Q: The site on this bacterial glutaredoxin family protein poses a chemical problem: an isoleucine-rich strand lies among acidic residues, so a binder must cover greasy surface without stranding charged groups. The binder is a nanobody, numbered sequentially rather than by an antibody scheme.

Target: MPEVTVYTTSTCPWCSKLKSFLKEEGISFTEVNVGEDPEAARRMVKLTGQRSVPVTTIDEQIIIGYDPDGIRAALADVEAGES

Starting nanobody: QVQLQESGGGLVMTGGSLRLSCAVSGRTSSINTMAWFRQAPGKEREFVSGMLLEGGNTYSADSVKDRFTISRDKTKNTVYLQMNSLKPEDTAVYYCAAANLGPTVISLNRRRYDYWGQGTQVTVSS

Computed backbone of the complex, before any changes:
Amino acid sequence: MPEVTVYTTSTCPWCSKLKSFLKEEGISFTEVNVGEDPEAARRMVKLTGQRSVPVTTIDEQIIIGYDPDGIRAALADVEAGES
Amino acid sequence: QVQLQESGGGLVMTGGSLRLSCAVSGRTSSINTMAWFRQAPGKEREFVSGMLLEGGNTYSADSVKDRFTISRDKTKNTVYLQMNSLKPEDTAVYYCAAANLGPTVISLNRRRYDYWGQGTQVTVSS
């Protein structure tokens, strides 16, 4: 099973849409809310140069922003043994 | 059709800083993701930091994410890696890489990158 993690904040409408998409597709994921963890929030801003939520990781693939097609492609790559 | 050339490596003391540069030439419209990788002696080439050329979003490995910053000069087709608070374990050859992964994807997998520079040595002494 690929490991899917979603980085979010509580005030992010696109994060809400992304989580709904993942649930409708039956994709299990772990959520990291960077708005509830000031340390994670500072690190995210420093590392990304922007407050770029949502961010989805699927094993070794990083998808930035709301991109259902990008997520589907990354899942297909991991299942084909690309990871 | 894309050529990458790293520069800026060298010898630096623990706690020091360096800025690496990656000059990009050729058909730059054919790539949308760039990343820095590094390879210490006897180890596999590992992901350090990457960015989407459109929009400028970045992602960095946990081991460097509060010390290294990837950036680019939009006018010079040059990508940088600012390395602060350097440690001996950062000693490696640093490589610039590029690919077309789509507009939103950064990959930690070196095999997803089609274009590579020749590398620049960074040595951090205690």

How do they meet?

A: All structures and binding effects here are computed estimates awaiting experimental confirmation. In CDR3, the binder's Thr104, Ile106 and Leu108 pair through their backbones with the target's Ile64, Ile62 and Glu60, and its Arg112 forms a salt bridge with the target's Asp77. In CDR2, Leu52 and Asn57 lie against the target's Ile64, and Tyr59 against its Ile62.

Q: Mutations are always in the binder. What does p.Thr104Val do in CDR3?

A: It underperforms the start in silico and is dropped. Thr104 touches the target's Ile64 and hydrogen-bonds to its Asp67, whereas the variant has no reliable placement. Valine swaps the hydroxyl for a methyl, so the lost hydrogen bond is a likely cause.

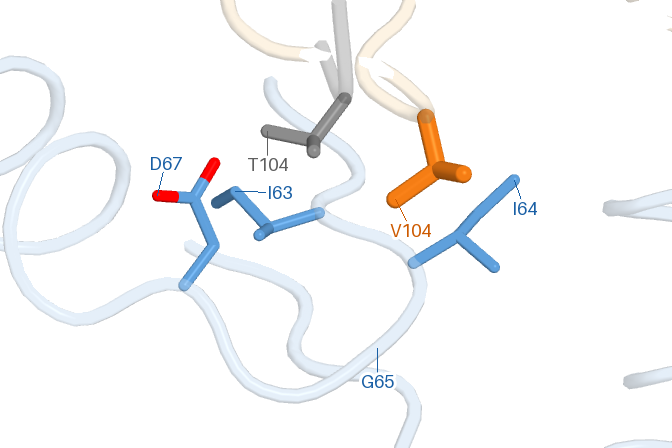
Position 104 in p.Thr104Val beside the target's Ile64 and Asp67, with the old side chain gray, the new one orange and target residues blue. These views use one predicted model apiece and draw its polar contacts as dashes; the text goes by what most predictions agree on, which may be fewer bonds.

Q: And p.Thr104Ile?

A: Predicted binding is weaker than for the start, which stays. Again the complex cannot be modelled with confidence. Isoleucine offers more hydrocarbon to the target's Ile64 but, like valine, nothing to bond with Asp67.

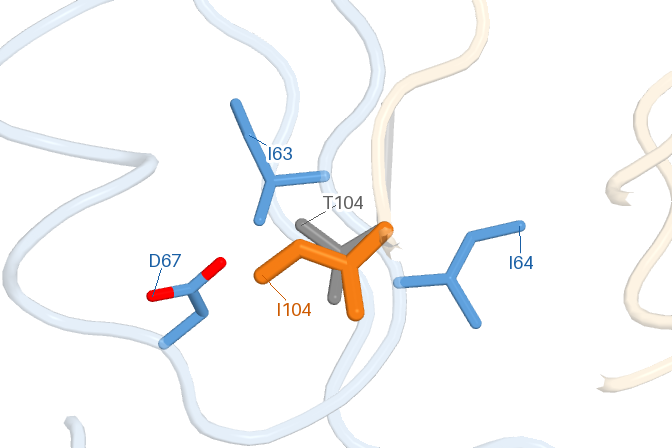
p.Thr104Ile, overlaid on the earlier pose near the target's Ile63, Ile64 and Asp67.

Q: What about p.Thr104Ser?

A: This is predicted to stabilize the complex greatly and becomes the best design so far. Ser104 keeps the backbone pairing and the Asp67 bond, adds a hydrogen bond to the target's Ile64 backbone, and nestles against Asp67. Shedding the methyl may let the hydroxyl settle closer. The binder's Thr58 also gains a backbone hydrogen bond with the target's Gln50, and Val105 reaches its Gly70, although Leu108 stops packing against Glu60.

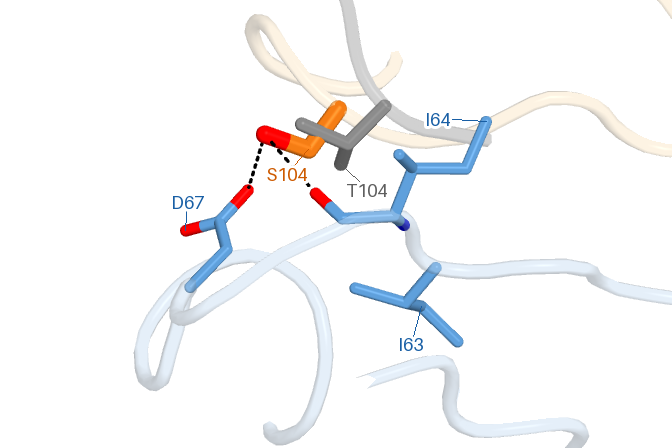
p.Thr104Ser with the target's Ile63, Ile64 and Asp67.

Q: How does p.Val105Thr/p.Asn109Tyr, both in CDR3, compare with that design?

A: The pair outperforms it in silico and is carried forward. Thr105 still rests on the target's Ile63 but leaves Gly70, while Tyr109 extends the Glu60 contact to Gln61, plausibly through its broad ring. The binder's Ser107 picks up a hydrogen bond and packing with Gln61, and Leu108 returns to Glu60. This trial cannot apportion the credit.

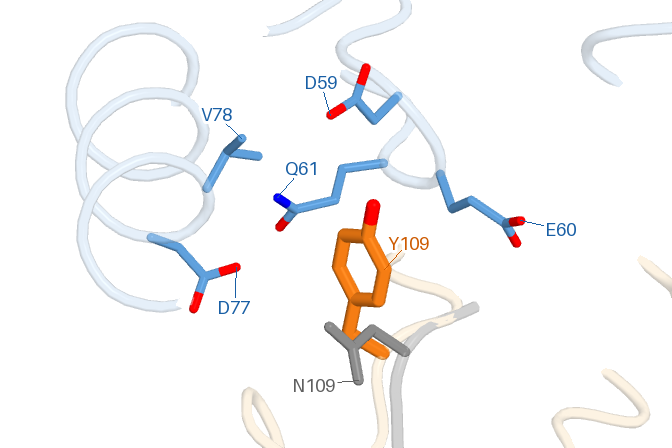
p.Asn109Tyr with the target's Glu60, Gln61 and Asp77.

Q: What happens with p.Leu52Ser in CDR2?

A: It is predicted to be strongly deleterious and is discarded. Leu52 covers the target's Ile64, and with serine no dependable pose emerges. A small polar side chain probably leaves that hydrophobic patch exposed.

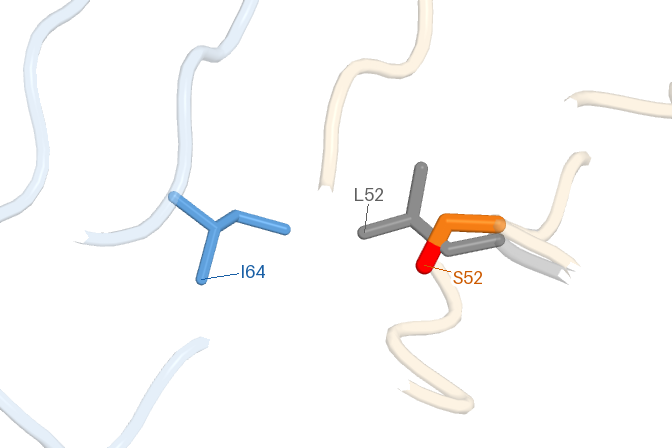
p.Leu52Ser, overlaid on the earlier pose beside the target's Ile64.

Q: Back in CDR3, what of p.Ser104Asn/p.Ile106Leu?

A: Predicted binding is much weaker, so neither is kept. The original residues both pair with the target's strand, at Ile64 and Ile62, and the variant's placement is uncertain. Leucine favors strand geometry less than isoleucine does, but its effect is not separated from the asparagine's.

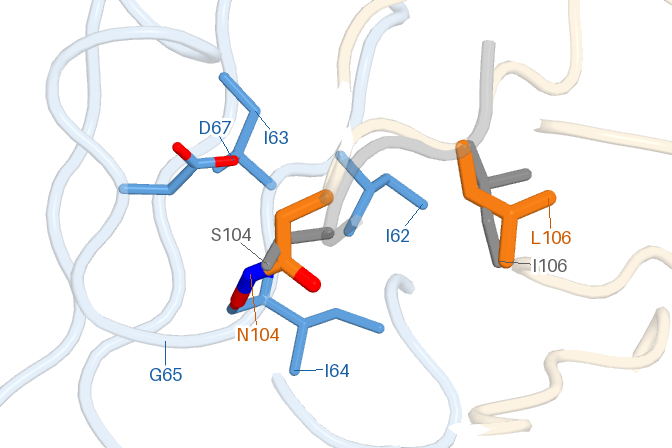
p.Ser104Asn/p.Ile106Leu with the target's Ile62, Ile64 and Asp67.

Q: And p.Glu54Val/p.Ser104Asn/p.Tyr109Asn, spanning CDR2 and CDR3?

A: The combination is computed to be highly unfavorable and is set aside. The binder's Glu54 has no lasting target contact, but Ser104 bonds to Ile64 and Asp67, and Tyr109 lies across Glu60 and Gln61. Without a trustworthy model of the variant, no single mutation can be blamed.

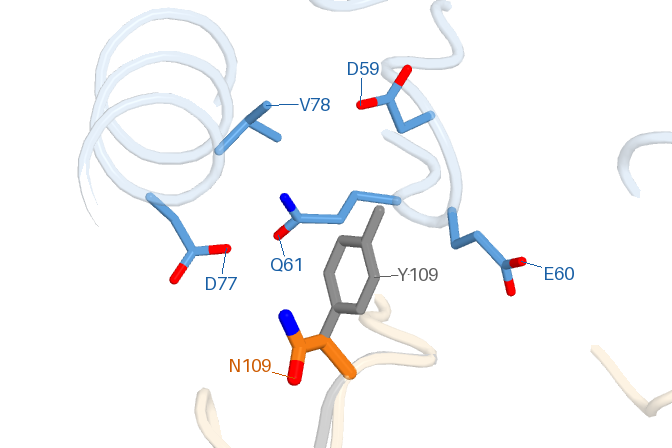
p.Tyr109Asn, overlaid on the earlier pose near the target's Glu60 and Gln61.

Q: What does p.Ser104Thr/p.Thr105Val/p.Arg112Lys do in CDR3?

A: It underperforms the best design so far by a wide margin in silico and is dropped. No convincing pose remains. Two starting residues return, while Arg112, which engages both Gln61 and Asp77 on the target, becomes lysine. That preserves the charge but sacrifices the flat guanidinium group, which may contribute.

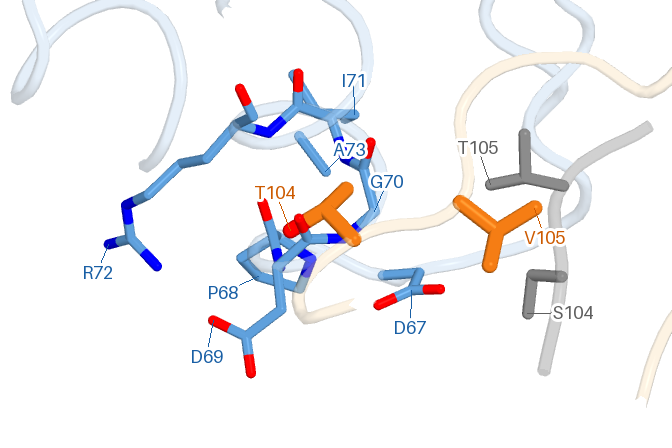
p.Ser104Thr/p.Thr105Val, overlaid on the earlier pose near the target's Asp67, Gly70 and Ala73.

Q: What about p.Ser104Asn alone?

A: It is predicted to destabilize the complex severely, and serine stays. Serine's bonds to the target's Ile64 and Asp67 give way to an unresolved pose. Asparagine can donate hydrogen bonds too, so its longer reach may fit poorly in this version of the interface.

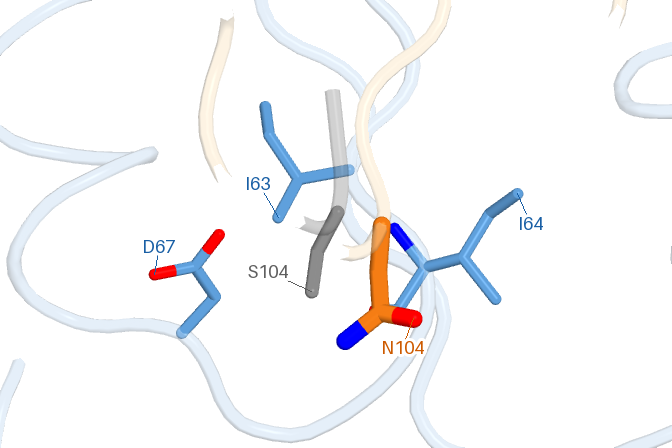
p.Ser104Asn with the target's Ile63, Ile64 and Asp67.

Q: How does p.Arg111Lys fare in CDR3?

A: Predicted binding is far weaker, so arginine remains. In the best design so far, Arg111 leans on the target's Asp77 and forms a salt bridge with it; the lysine variant cannot be placed reliably. Charge alone seems insufficient, perhaps because arginine reaches farther and can grip both carboxylate oxygens.

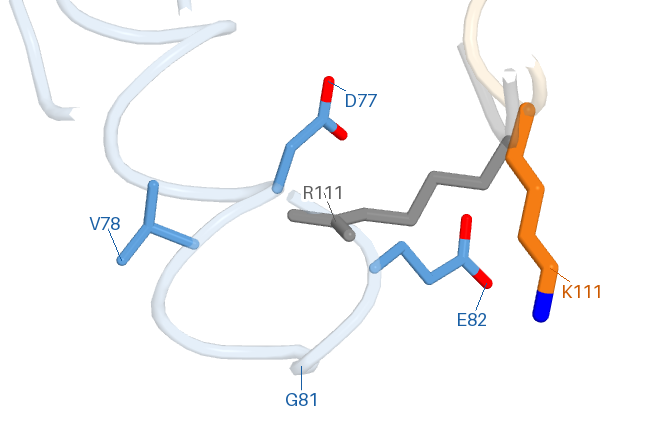
p.Arg111Lys with the target's Asp77, Val78 and Glu82.

Q: And p.Pro103Arg/p.Leu108Arg/p.Arg112Gln, all in CDR3?

A: Together they are predicted to be strongly deleterious and are not kept. Pro103 only grazes the target's Asp67, whereas Arg103 lies against Gly70. Arg108 retains the backbone pairing and adds a salt bridge to Glu60, but Gln112 trades the Asp77 salt bridge for a hydrogen bond. The binder's Ser104 loses its extra bond to the Ile64 backbone, and Ser107 its bond to Gln61. The gains, including Tyr59 reaching the target's Leu47, apparently do not compensate.

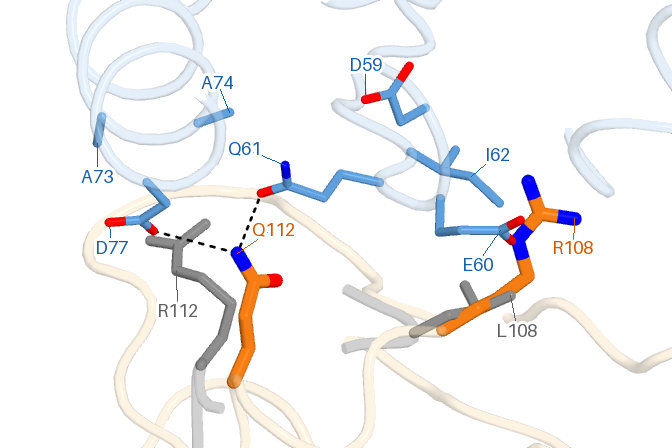
p.Leu108Arg/p.Arg112Gln with the target's Glu60, Gln61 and Asp77.

Q: What does p.Thr105Val do by itself?

A: It is computed to be very unfavorable, and threonine stays. Thr105 sits on the target's Ile63, and the valine variant lacks a credible pose. The contacts do not explain this, since valine touches Ile63 in earlier designs. The preference may depend on neighbors such as the binder's Tyr109.

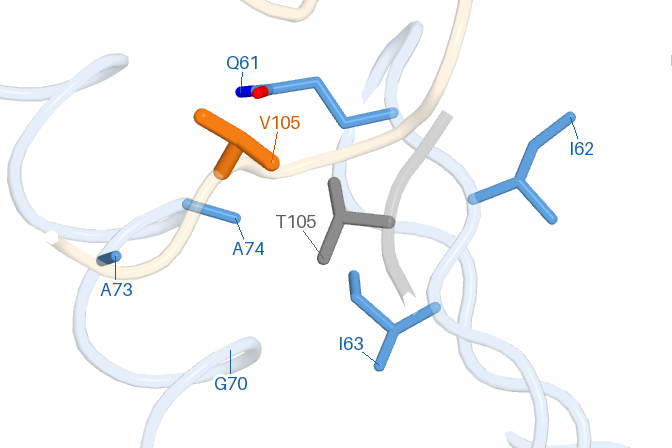
p.Thr105Val, overlaid on the earlier pose near the target's Ile63, Gly70 and Ala74.

Q: What about p.Leu108Phe/p.Arg111Thr/p.Arg112Tyr in CDR3?

A: This variant greatly underperforms in silico and is discarded. Its placement is unreliable. Both arginines that pair with the target's Asp77 are gone, and a rigid ring replaces the leucine against Glu60. Lost charge pairing is a plausible cause, though it is not isolated.

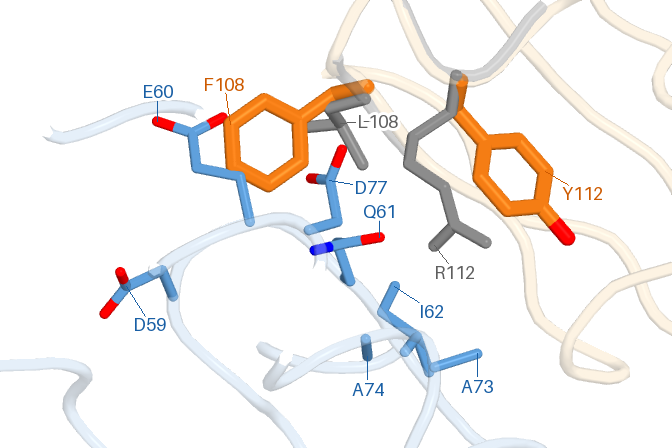
p.Leu108Phe/p.Arg112Tyr, overlaid on the earlier pose near the target's Glu60, Gln61 and Asp77.

Q: And p.Ser104Thr/p.Tyr109Asn/p.Arg112Lys?

A: Predicted binding is much weaker, so the best design so far stands. Thr104 keeps the backbone pairing and the bond to the target's Asp67, but lacks serine's extra bond to Ile64. Asn109 and Lys112 both let go of Gln61. Lys112 still bridges to Asp77, yet the binder's Arg111 no longer does. These losses may add up.

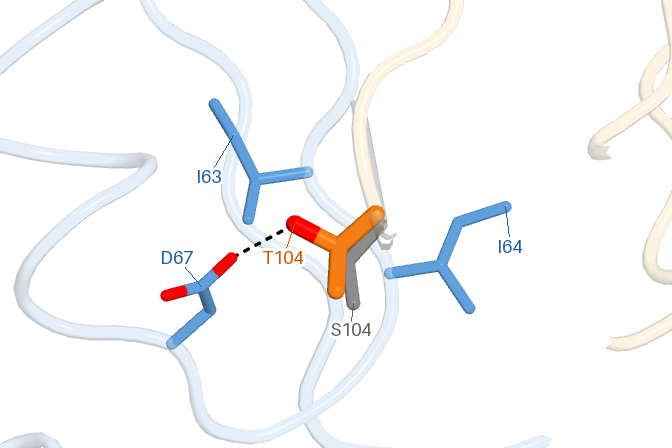
p.Ser104Thr with the target's Ile63, Ile64 and Asp67.

Q: What happens with p.Thr58Gly/p.Tyr59Val/p.Tyr109Leu, across CDR2 and CDR3?

A: It is predicted to destabilize the complex greatly and is dropped. Beforehand, Thr58 has a backbone hydrogen bond with the target's Gln50, Tyr59 touches Thr48 and Ile62, and Tyr109 covers Glu60 and Gln61. Afterward there is no firm pose. Glycine could loosen CDR2, but the individual effects are unknown.

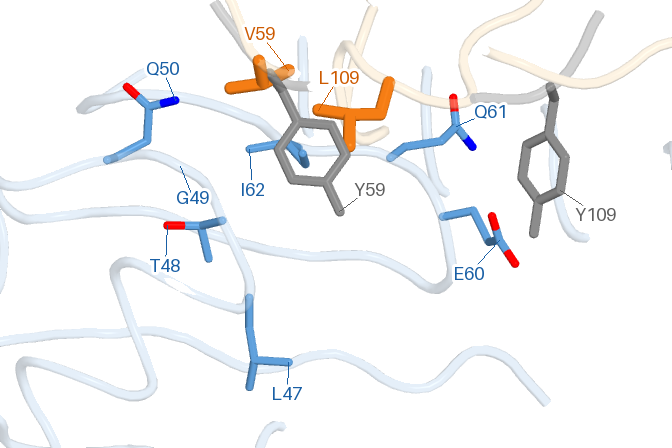
p.Tyr59Val/p.Tyr109Leu, overlaid on the earlier pose near the target's Thr48, Glu60, Gln61 and Ile62.

Q: And p.Tyr59Val/p.Ser104Asn/p.Tyr109Asn?

A: This set is predicted to be beneficial and becomes the best design so far. Val59 keeps the target's Thr48 and Ile62 and adds Gly49. Asn104 holds the Ile64 backbone pairing and the Asp67 bond, without serine's additional Ile64 contacts. Asn109 touches only Glu60, the binder's Ser107 releases Gln61, and Leu108 shifts its packing from Glu60 to Ile62.

Since Asn104 alone is computed to be very unfavorable, context matters. Compact valine may let the binder seat differently and accommodate it, but no variant isolates that effect.

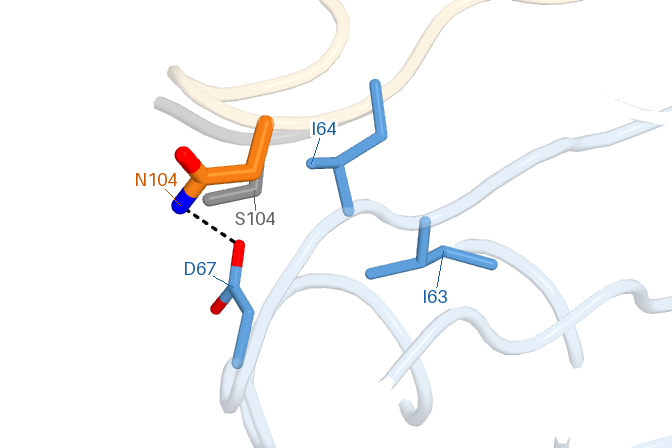
p.Ser104Asn with the target's Ile63, Ile64 and Asp67.

Q: From there, what does p.Val59Tyr/p.Arg112Lys do?

A: It is computed to be highly unfavorable and is not adopted. Tyr59 keeps the target's Ile62 but exchanges Thr48 and Gly49 for Leu47, and the binder's Lys65 meets the target's Lys46. Lys112 preserves arginine's salt bridge to Asp77. The altered CDR2 fit is the more visible change, though either mutation could be responsible.

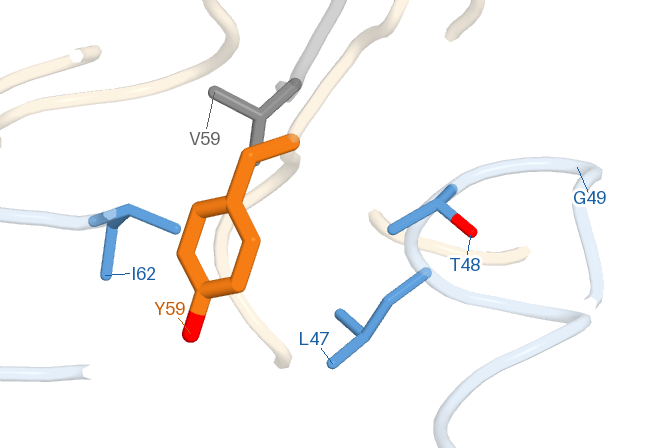
p.Val59Tyr with the target's Leu47, Thr48, Gly49 and Ile62.

Q: Which design is best overall?

A: The one differing from the start by p.Tyr59Val/p.Thr104Asn/p.Val105Thr. Its predicted binding is far stronger, and its interface is modelled with confidence.

Final nanobody: QVQLQESGGGLVMTGGSLRLSCAVSGRTSSINTMAWFRQAPGKEREFVSGMLLEGGNTVSADSVKDRFTISRDKTKNTVYLQMNSLKPEDTAVYYCAAANLGPNTISLNRRRYDYWGQGTQVTVSS

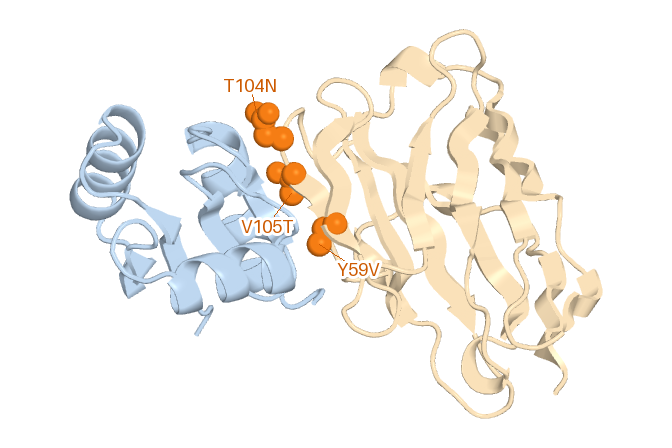
The whole final complex, with the target pale blue, the binder pale orange and side chains that differ from the start as orange spheres.

Q: What does this target want from a binder?

A: The predictions favor a CDR3 whose backbone, at positions 104, 106 and 108, pairs with the target's Ile64, Ile62 and Glu60. Position 104 suits a small hydrogen-bond donor for the target's Asp67: serine, or asparagine when accompanied by Val59 and Asn109. Thr105 is favored over Ile63, at least alongside Tyr109.

They also favor hydrophobic cover, with the binder's Leu52 on Ile64, and Val59 and Leu108 on Ile62. Arginines at 111 and 112 suit the acidic flank, where they end up against the target's Glu82 and Asp77, respectively.

They disfavor purely hydrophobic residues at 104, serine at 52 and lysine at 111. Every variant replacing Arg112 also underperforms in silico, though always with other mutations present. Positions 59, 104 and 109 are best judged together, because a residue's predicted effect can reverse with its partners.